# Side-chain changes in a minibinder against ParE

The binder covered a surface of plasmid stabilization protein ParE made up of an N-terminal strand and neighbouring helices, where acidic side chains lay beside a hydrophobic patch. All structures were computed, and each outcome reflects a model's assessment of the interface rather than a measurement.

Target sequence: MPKIALTSKADSDLEGIYEHYEPRLGAEKAEEVISQVLEAITRLETFPQLGKASDIPDCRELIISNYPYRSIYTRKGDTILIYRILHQHAERPEDW

Starting 84-residue minibinder: QITRKPARSMAELRRELERALADREPGRVHVIRGRHVTIRLRRLENGNPYFEVARNGRVLFVFEGIKPANALRLALAVAKIALQ

Backbone model:
Amino acid sequence: MPKIALTSKADSDLEGIYEHYEPRLGAEKAEEVISQVLEAITRLETFPQLGKASDIPDCRELIISNYPYRSIYTRKGDTILIYRILHQHAERPEDW
Amino acid sequence: QITRKPARSMAELRRELERALADREPGRVHVIRGRHVTIRLRRLENGNPYFEVARNGRVLFVFEGIKPANALRLALAVAKIALQ
Repeated sequence: MPKIALTSKADSDLEGIYEHYEPRLGAEKAEEVISQVLEAITRLETFPQLGKASDIPDCRELIISNYPYRSIYTRKGDTILIYRILHQHAERPEDW
Repeated sequence: QITRKPARSMAELRRELERALADREPGRVHVIRGRHVTIRLRRLENGNPYFEVARNGRVLFVFEGIKPANALRLALAVAKIALQ
């Protein structure tokens, strides 16, 4: 089963999600959102093809249930590499 | 390699991770063991903490943190998921 690796940009994306929710709905809710995003991502360990094919070559996009986020990922050997975790309406960043 | 005090709760795990993060020496590995979770932490040459979170000996997650508080939060969140 593959391990899951977050890029530095994906880590920053999670930080931004936390910083969005914490001042609006409190730390407990922000932590819940982060946990649900991570729970969805951990399913890729068992189901690496769970996401949809992406416009980005060799990438897939996992839709996060209950929150407006999607994760952009690829598989490199025994690793699932999480490139980004973006708002569902965000344009694809130029620099991935 | 430094083996930290085993953690029997998420609070103990947080405490040992905080102690490990206080060590800023690049490359020195801290090993924190929970019941079914092991976290390996080191500082990279750029100063950022790097984590491997394993469940029952199998690495599940790896990541490089940028801000220590957020990295700690992420490590604890992944560890909690691994225990489910």

Each mutation was made in the current lead, initially the starting design, and was carried forward only if it came out ahead.

## 1. N70I

N70, in the binder's second helix, lay against target E15. Isoleucine came out behind in the prediction. It still touched E15, but a nonpolar side chain was probably a poor neighbour for that carboxylate.

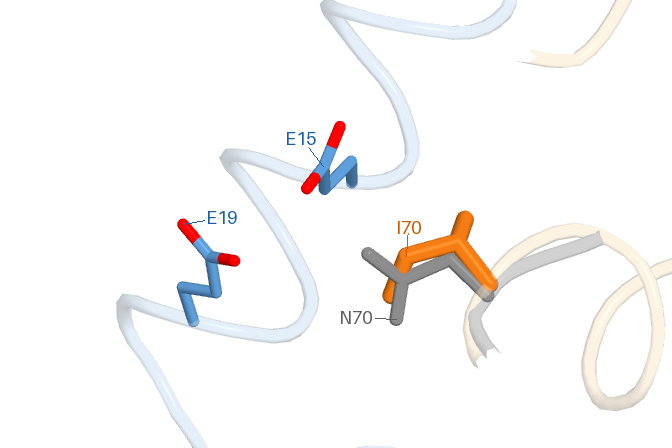
N70I near target E15 and E19, with the old side chain gray, the new one orange and target residues blue. Throughout, dashed lines are the polar contacts of just the one model drawn; the text follows the consensus of the predictions, so the two can differ.

## 2. V62S

V62, in the binder's fourth strand, touched target K3 and A5 and formed backbone hydrogen bonds with I4 and L6. The design fell far behind. The pose shifted, with S62 pairing with target K3 and I4 and binder L60 losing its backbone bond to I4. Valine's preference for strands may have helped hold the pairing in register.

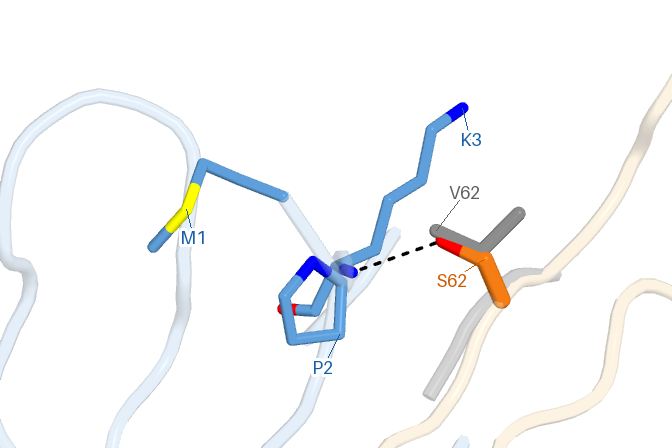
V62S near target M1, P2 and K3, with the old binder laid onto the new pose.

## 3. E64K

Further along that strand, E64 only grazed target L6, S8 and D11. Reversing its charge put the design far behind. K64 had no stable target contact, and although contacts formed elsewhere, binder F61 lost target L6 and I41. The cost may have come indirectly, through looser strand packing.

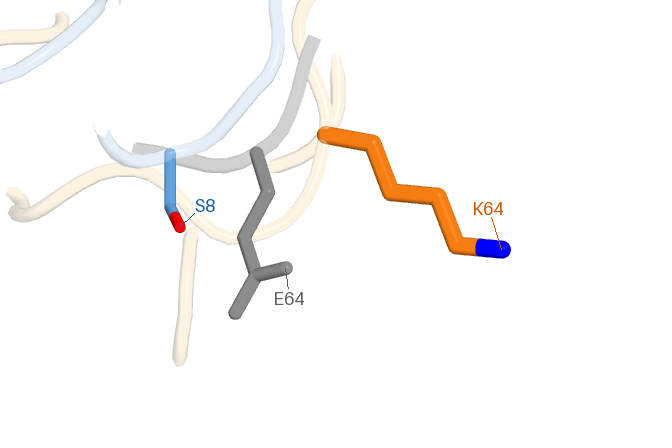
E64K beside target S8.

## 4. K67R

The binder's loop residue K67 rested on target E15 and formed salt bridges with E15 and E19. Arginine came out behind. It retained only the bridge to E15, suggesting that side-chain shape mattered as well as charge.

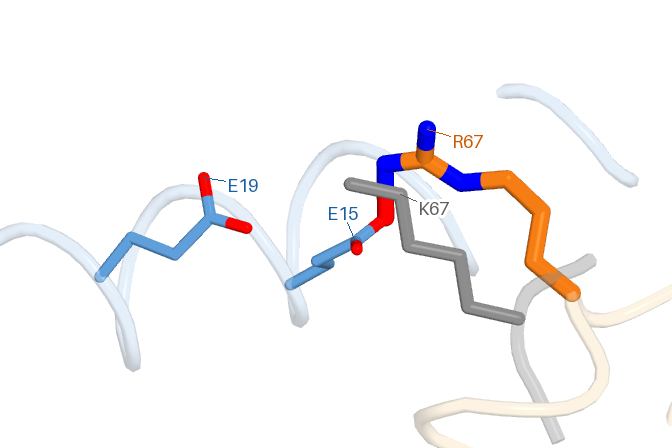
K67R with target E15 and E19.

## 5. K67A

The same lysine, bridging to target E15 and E19, was shortened to alanine. The prediction placed this design far behind. A67 scarcely reached E15, and the loss of a positive charge facing these acids was the likely cause.

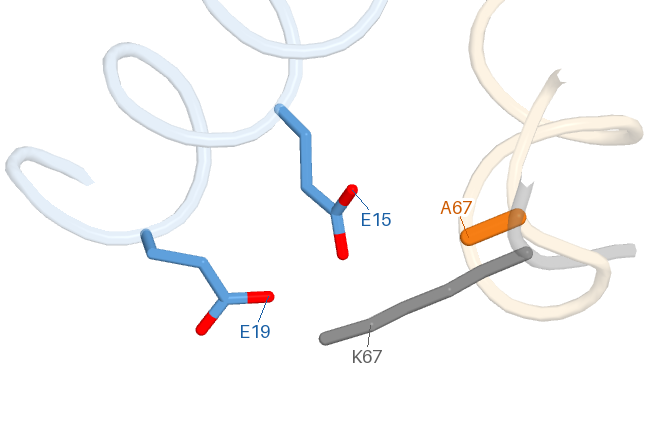
K67A with target E15 and E19.

## 6. N70K

Lysine replaced binder N70, which leaned on target E15. The design finished far behind the current lead. K70 touched E15 without forming a salt bridge, and the fourth strand lost packing against target K3, A5 and I41 while other contacts appeared. The longer side chain may have disturbed how the binder sat.

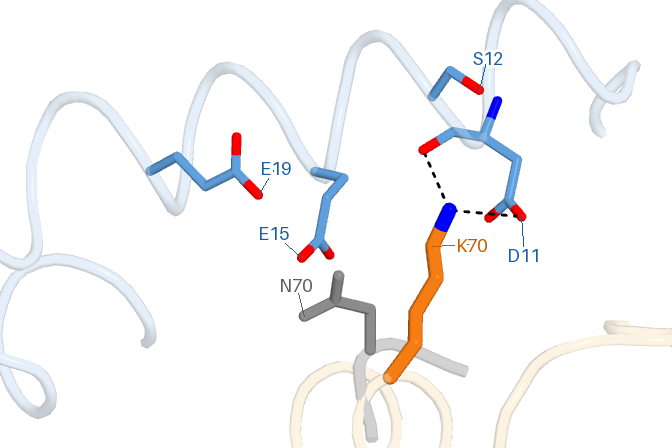
N70K among target D11, S12, E15 and E19.

## 7. R58V

R58, in the binder's fourth strand, made only glancing contact with target M1 and E45. Valine came out far behind. It had no lasting target contact, and binder F61 and V62 lost packing against target L6, I41 and A5. Arginine's own faint contacts did not explain so large an effect.

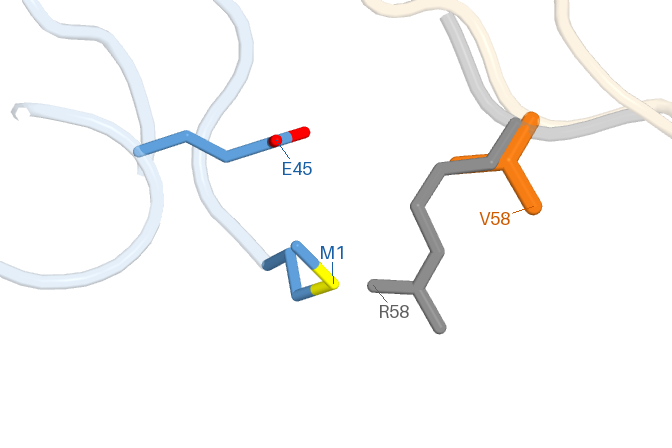
R58V near target M1 and E45.

## 8. I66P

I66, in a binder loop, hydrogen-bonded to target D11 through its backbone. Proline came out ahead in the prediction, and this design became the current lead. P66 only brushed D11, but binder F63 now packed against that residue, while F61 and V62 gave up some contacts. Proline restricts the backbone and may have steadied the loop, though the contacts alone did not explain the gain.

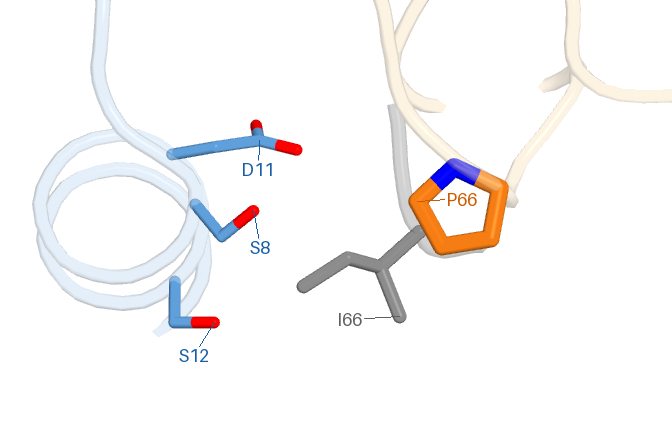
I66P near target S8, D11 and S12.

## 9. K67Y

In the new lead, binder K67 lay against target E15 and formed a salt bridge with it. Substituting tyrosine left the design far behind. Y67 touched target S12 and E15, but its neutral ring apparently could not make up for the lost charge pair.

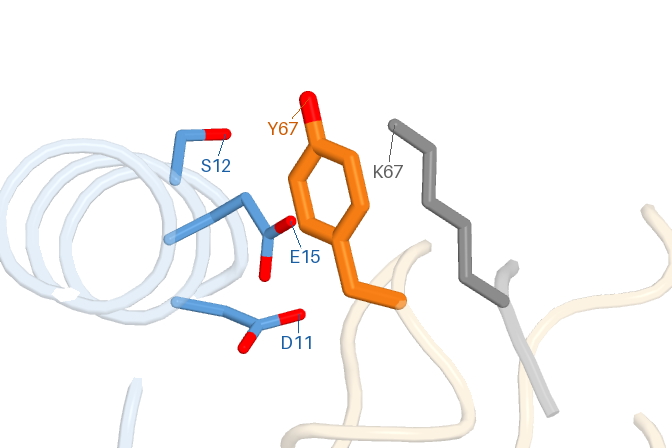
K67Y near target D11, S12 and E15.

## 10. I39V

I39, in the binder's second strand, had no persistent contact with ParE. The design with valine moved ahead, and I39V was carried forward with I66P. V39 also stayed clear of the target, but binder L60 gained packing against target T42 and E45, and binder F61 against I41. The smaller side chain may have let the fourth strand settle differently.

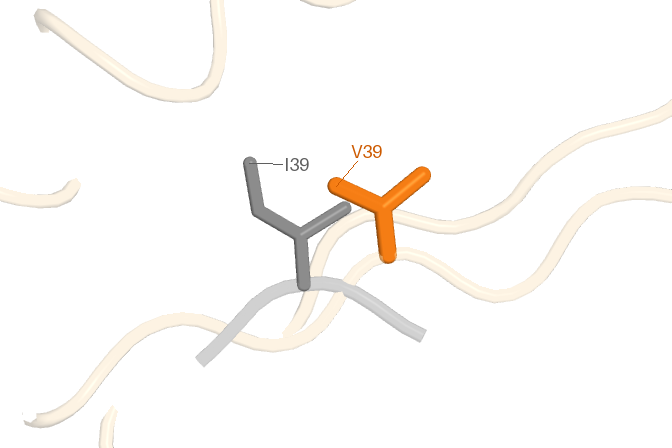
I39V, with no target residue close enough to be drawn.

## 11. L74W

L74, in the binder's second helix, touched target L14. Tryptophan came out ahead and joined I39V/I66P in the current lead. W74 packed against target L14, E15 and I34 and hydrogen-bonded to D11, although the fourth strand lost some packing. The indole probably suited this border between hydrophobic and acidic surface by offering both a broad ring and an NH donor.

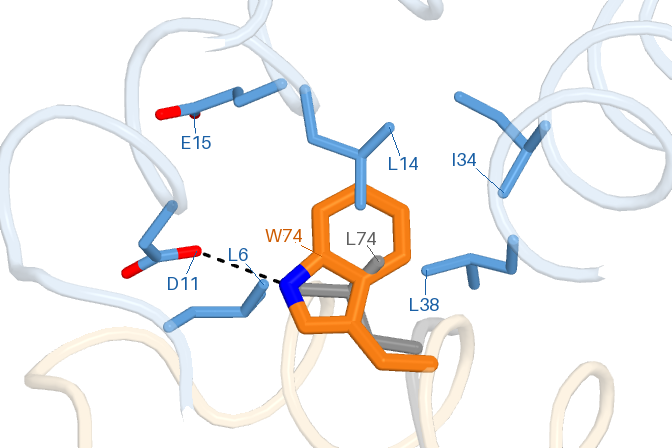
L74W among target L6, D11, L14, E15, I34 and L38.

## 12. L60I

L60, in the binder's fourth strand, paired its backbone with target I4 and rested against E45. Isoleucine came out level and was not kept. Both interactions persisted, so the position of the side-chain branch seemed to matter little.

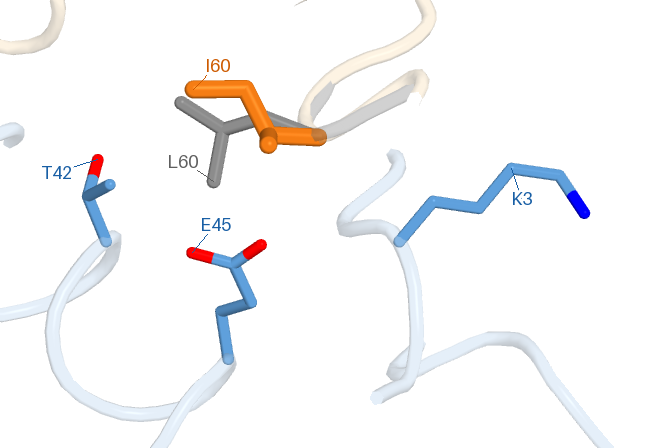
L60I near target K3, T42 and E45.

## 13. N70S

Binder N70 by now hydrogen-bonded to target D11 and E15, besides packing against E15. With serine the prediction was essentially unchanged, and the lead retained asparagine. S70 lost the bond to D11 but kept the interactions with E15, suggesting that a small polar residue was sufficient.

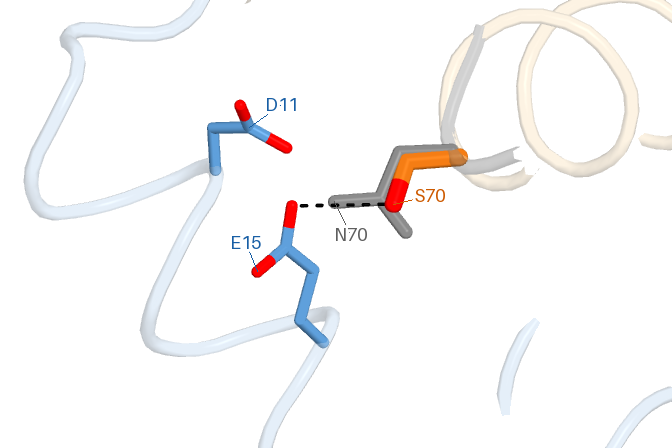
N70S with target D11 and E15.

## 14. W74V

Valine replaced binder W74, which contacted target D11, L14, E15 and I34. This design dropped far behind. V74 touched only target L38, and binder N70 lost its packing against E15. Valine was presumably too short to fill the site, and its side chain could not donate a hydrogen bond.

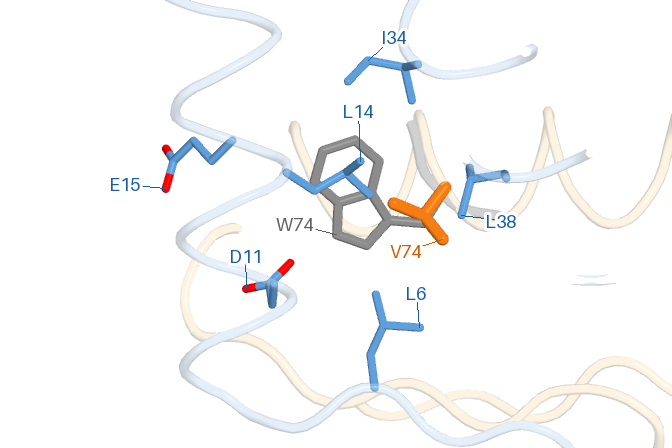
W74V among target L6, D11, L14, E15, I34 and L38.

## 15. L60Q

Binder L60, paired with target I4 and lying against E45, was changed to glutamine. The design came out behind. Q60 preserved those contacts and added a hydrogen bond to E45, so the contacts did not account for the result. A hydrophobic side chain may simply have suited this strand position better.

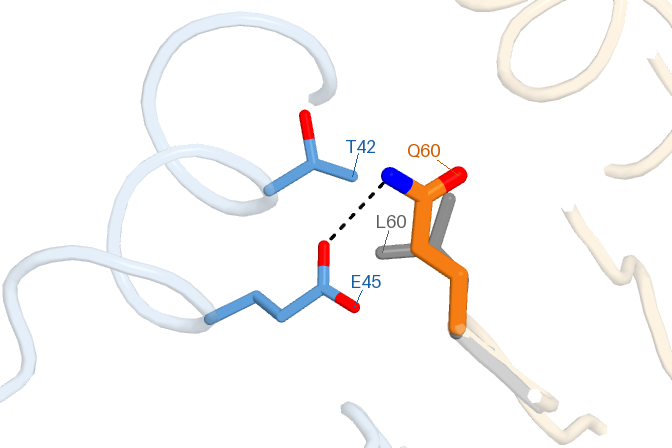
L60Q near target T42 and E45.

## 16. V78I

V78, in the binder's second helix, lightly touched target L38. Isoleucine finished about even with the current lead and was not retained. I78 packed against L38 while binder F61 lost its contact there, so one interaction may have been traded for another.

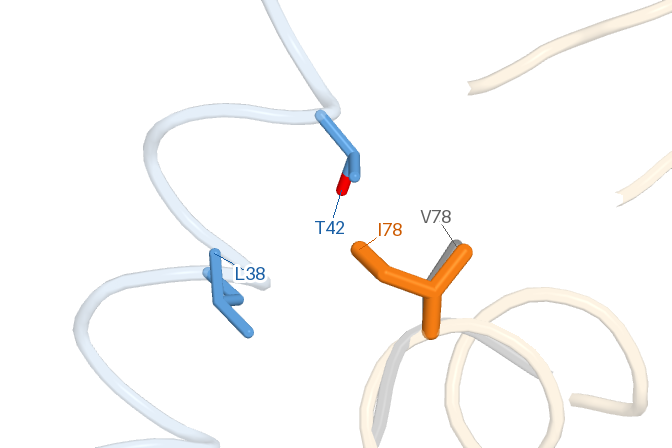
V78I near target L38 and T42.

## 17. R58W

In the current lead, binder R58 lay against target M1. Tryptophan came out neither ahead nor behind, and arginine stayed. W58 made no consistent target contact, which suggested that touching M1 contributed little.

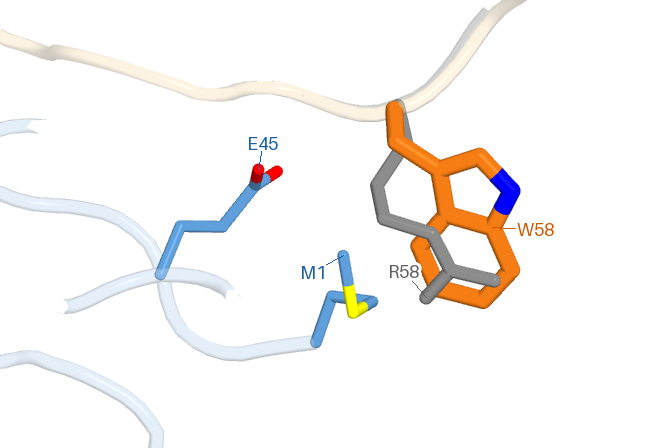
R58W near target M1 and E45.

## 18. R58V

Valine again replaced binder R58, this time in the I39V/I66P/L74W background, where the arginine touched target M1. The prediction was about level, and the lead stood. V58 did not engage the target, but the strand packing losses of design 7 did not recur. The mutation's effect appeared to depend on the surrounding sequence.

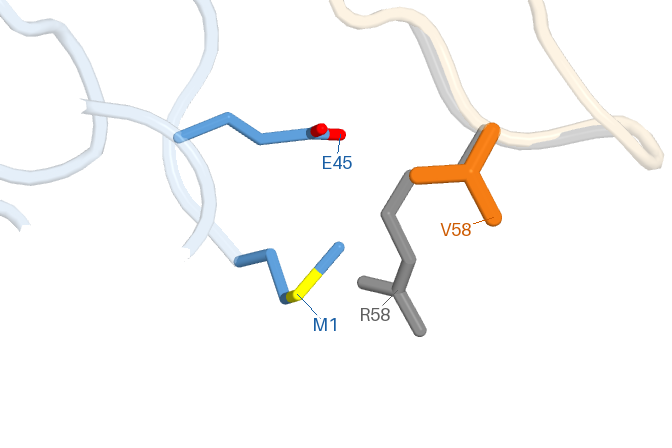
R58V near target M1 and E45.

## 19. N70K

Lysine was also tested again in place of binder N70, now hydrogen-bonded to target D11 and E15. It came out far behind. K70 formed salt bridges with both acids, but binder F63 lost its packing against D11 and binder K67 against E15, amid other gains and losses along the strand. The long side chain may have crowded its neighbours, outweighing the new charge pairs.

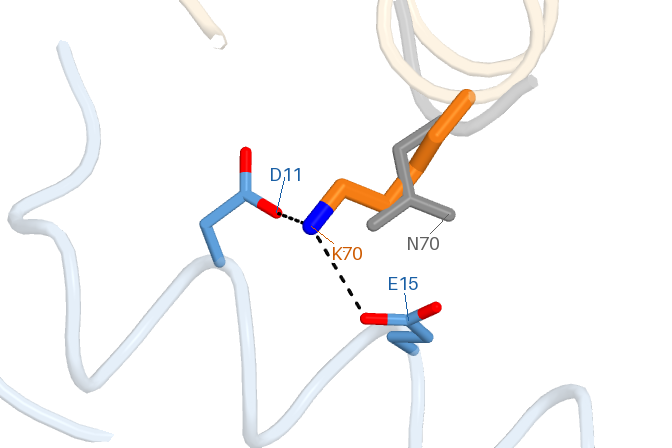
N70K with target D11 and E15.

## The final design and what ParE favored

The best design carried I39V/I66P/L74W. It came out far ahead of the start, with a confidently predicted interface.

Final sequence: QITRKPARSMAELRRELERALADREPGRVHVIRGRHVTVRLRRLENGNPYFEVARNGRVLFVFEGPKPANALRWALAVAKIALQ

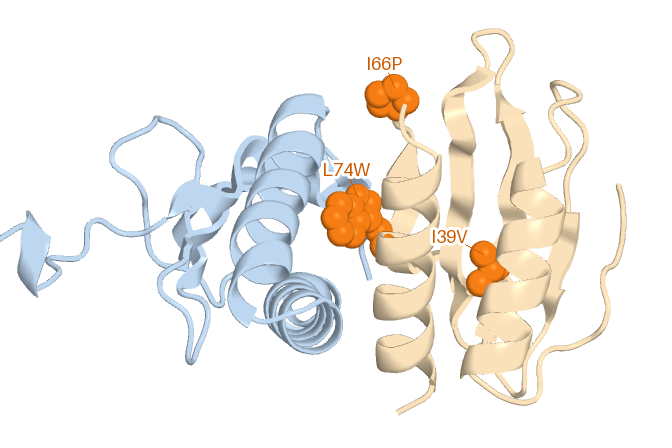
The final complex, with the target pale blue, the binder pale orange and side chains that differ from the start shown as orange spheres.

The predictions favored a binder strand paired with the backbone of target I4, with hydrophobic residues at binder positions 59 to 63. Leucine or isoleucine served at 60, valine suited 62, and F61 and F63 together covered target I4, L6, D11 and L38. Against the target helices, they favored tryptophan at binder position 74, lysine at 67 to pair with target E15, and a small polar residue at 70. Proline at 66 and valine at 39 seemed to help indirectly. Binder R14 and R55 formed salt bridges with target E31 and E45, and binder R73 and I81 added packing, but none of these was varied.

The changes to avoid, according to the predictions, were polar residues at binder positions 60 and 62, charge reversal at 64, loss of charge at 67, isoleucine or lysine at 70, and a small side chain at 74. Position 58 tolerated replacement only in the later background. Although this face of ParE was acidic, extra positive charge at 64 or 70 was disfavored, even when it formed salt bridges.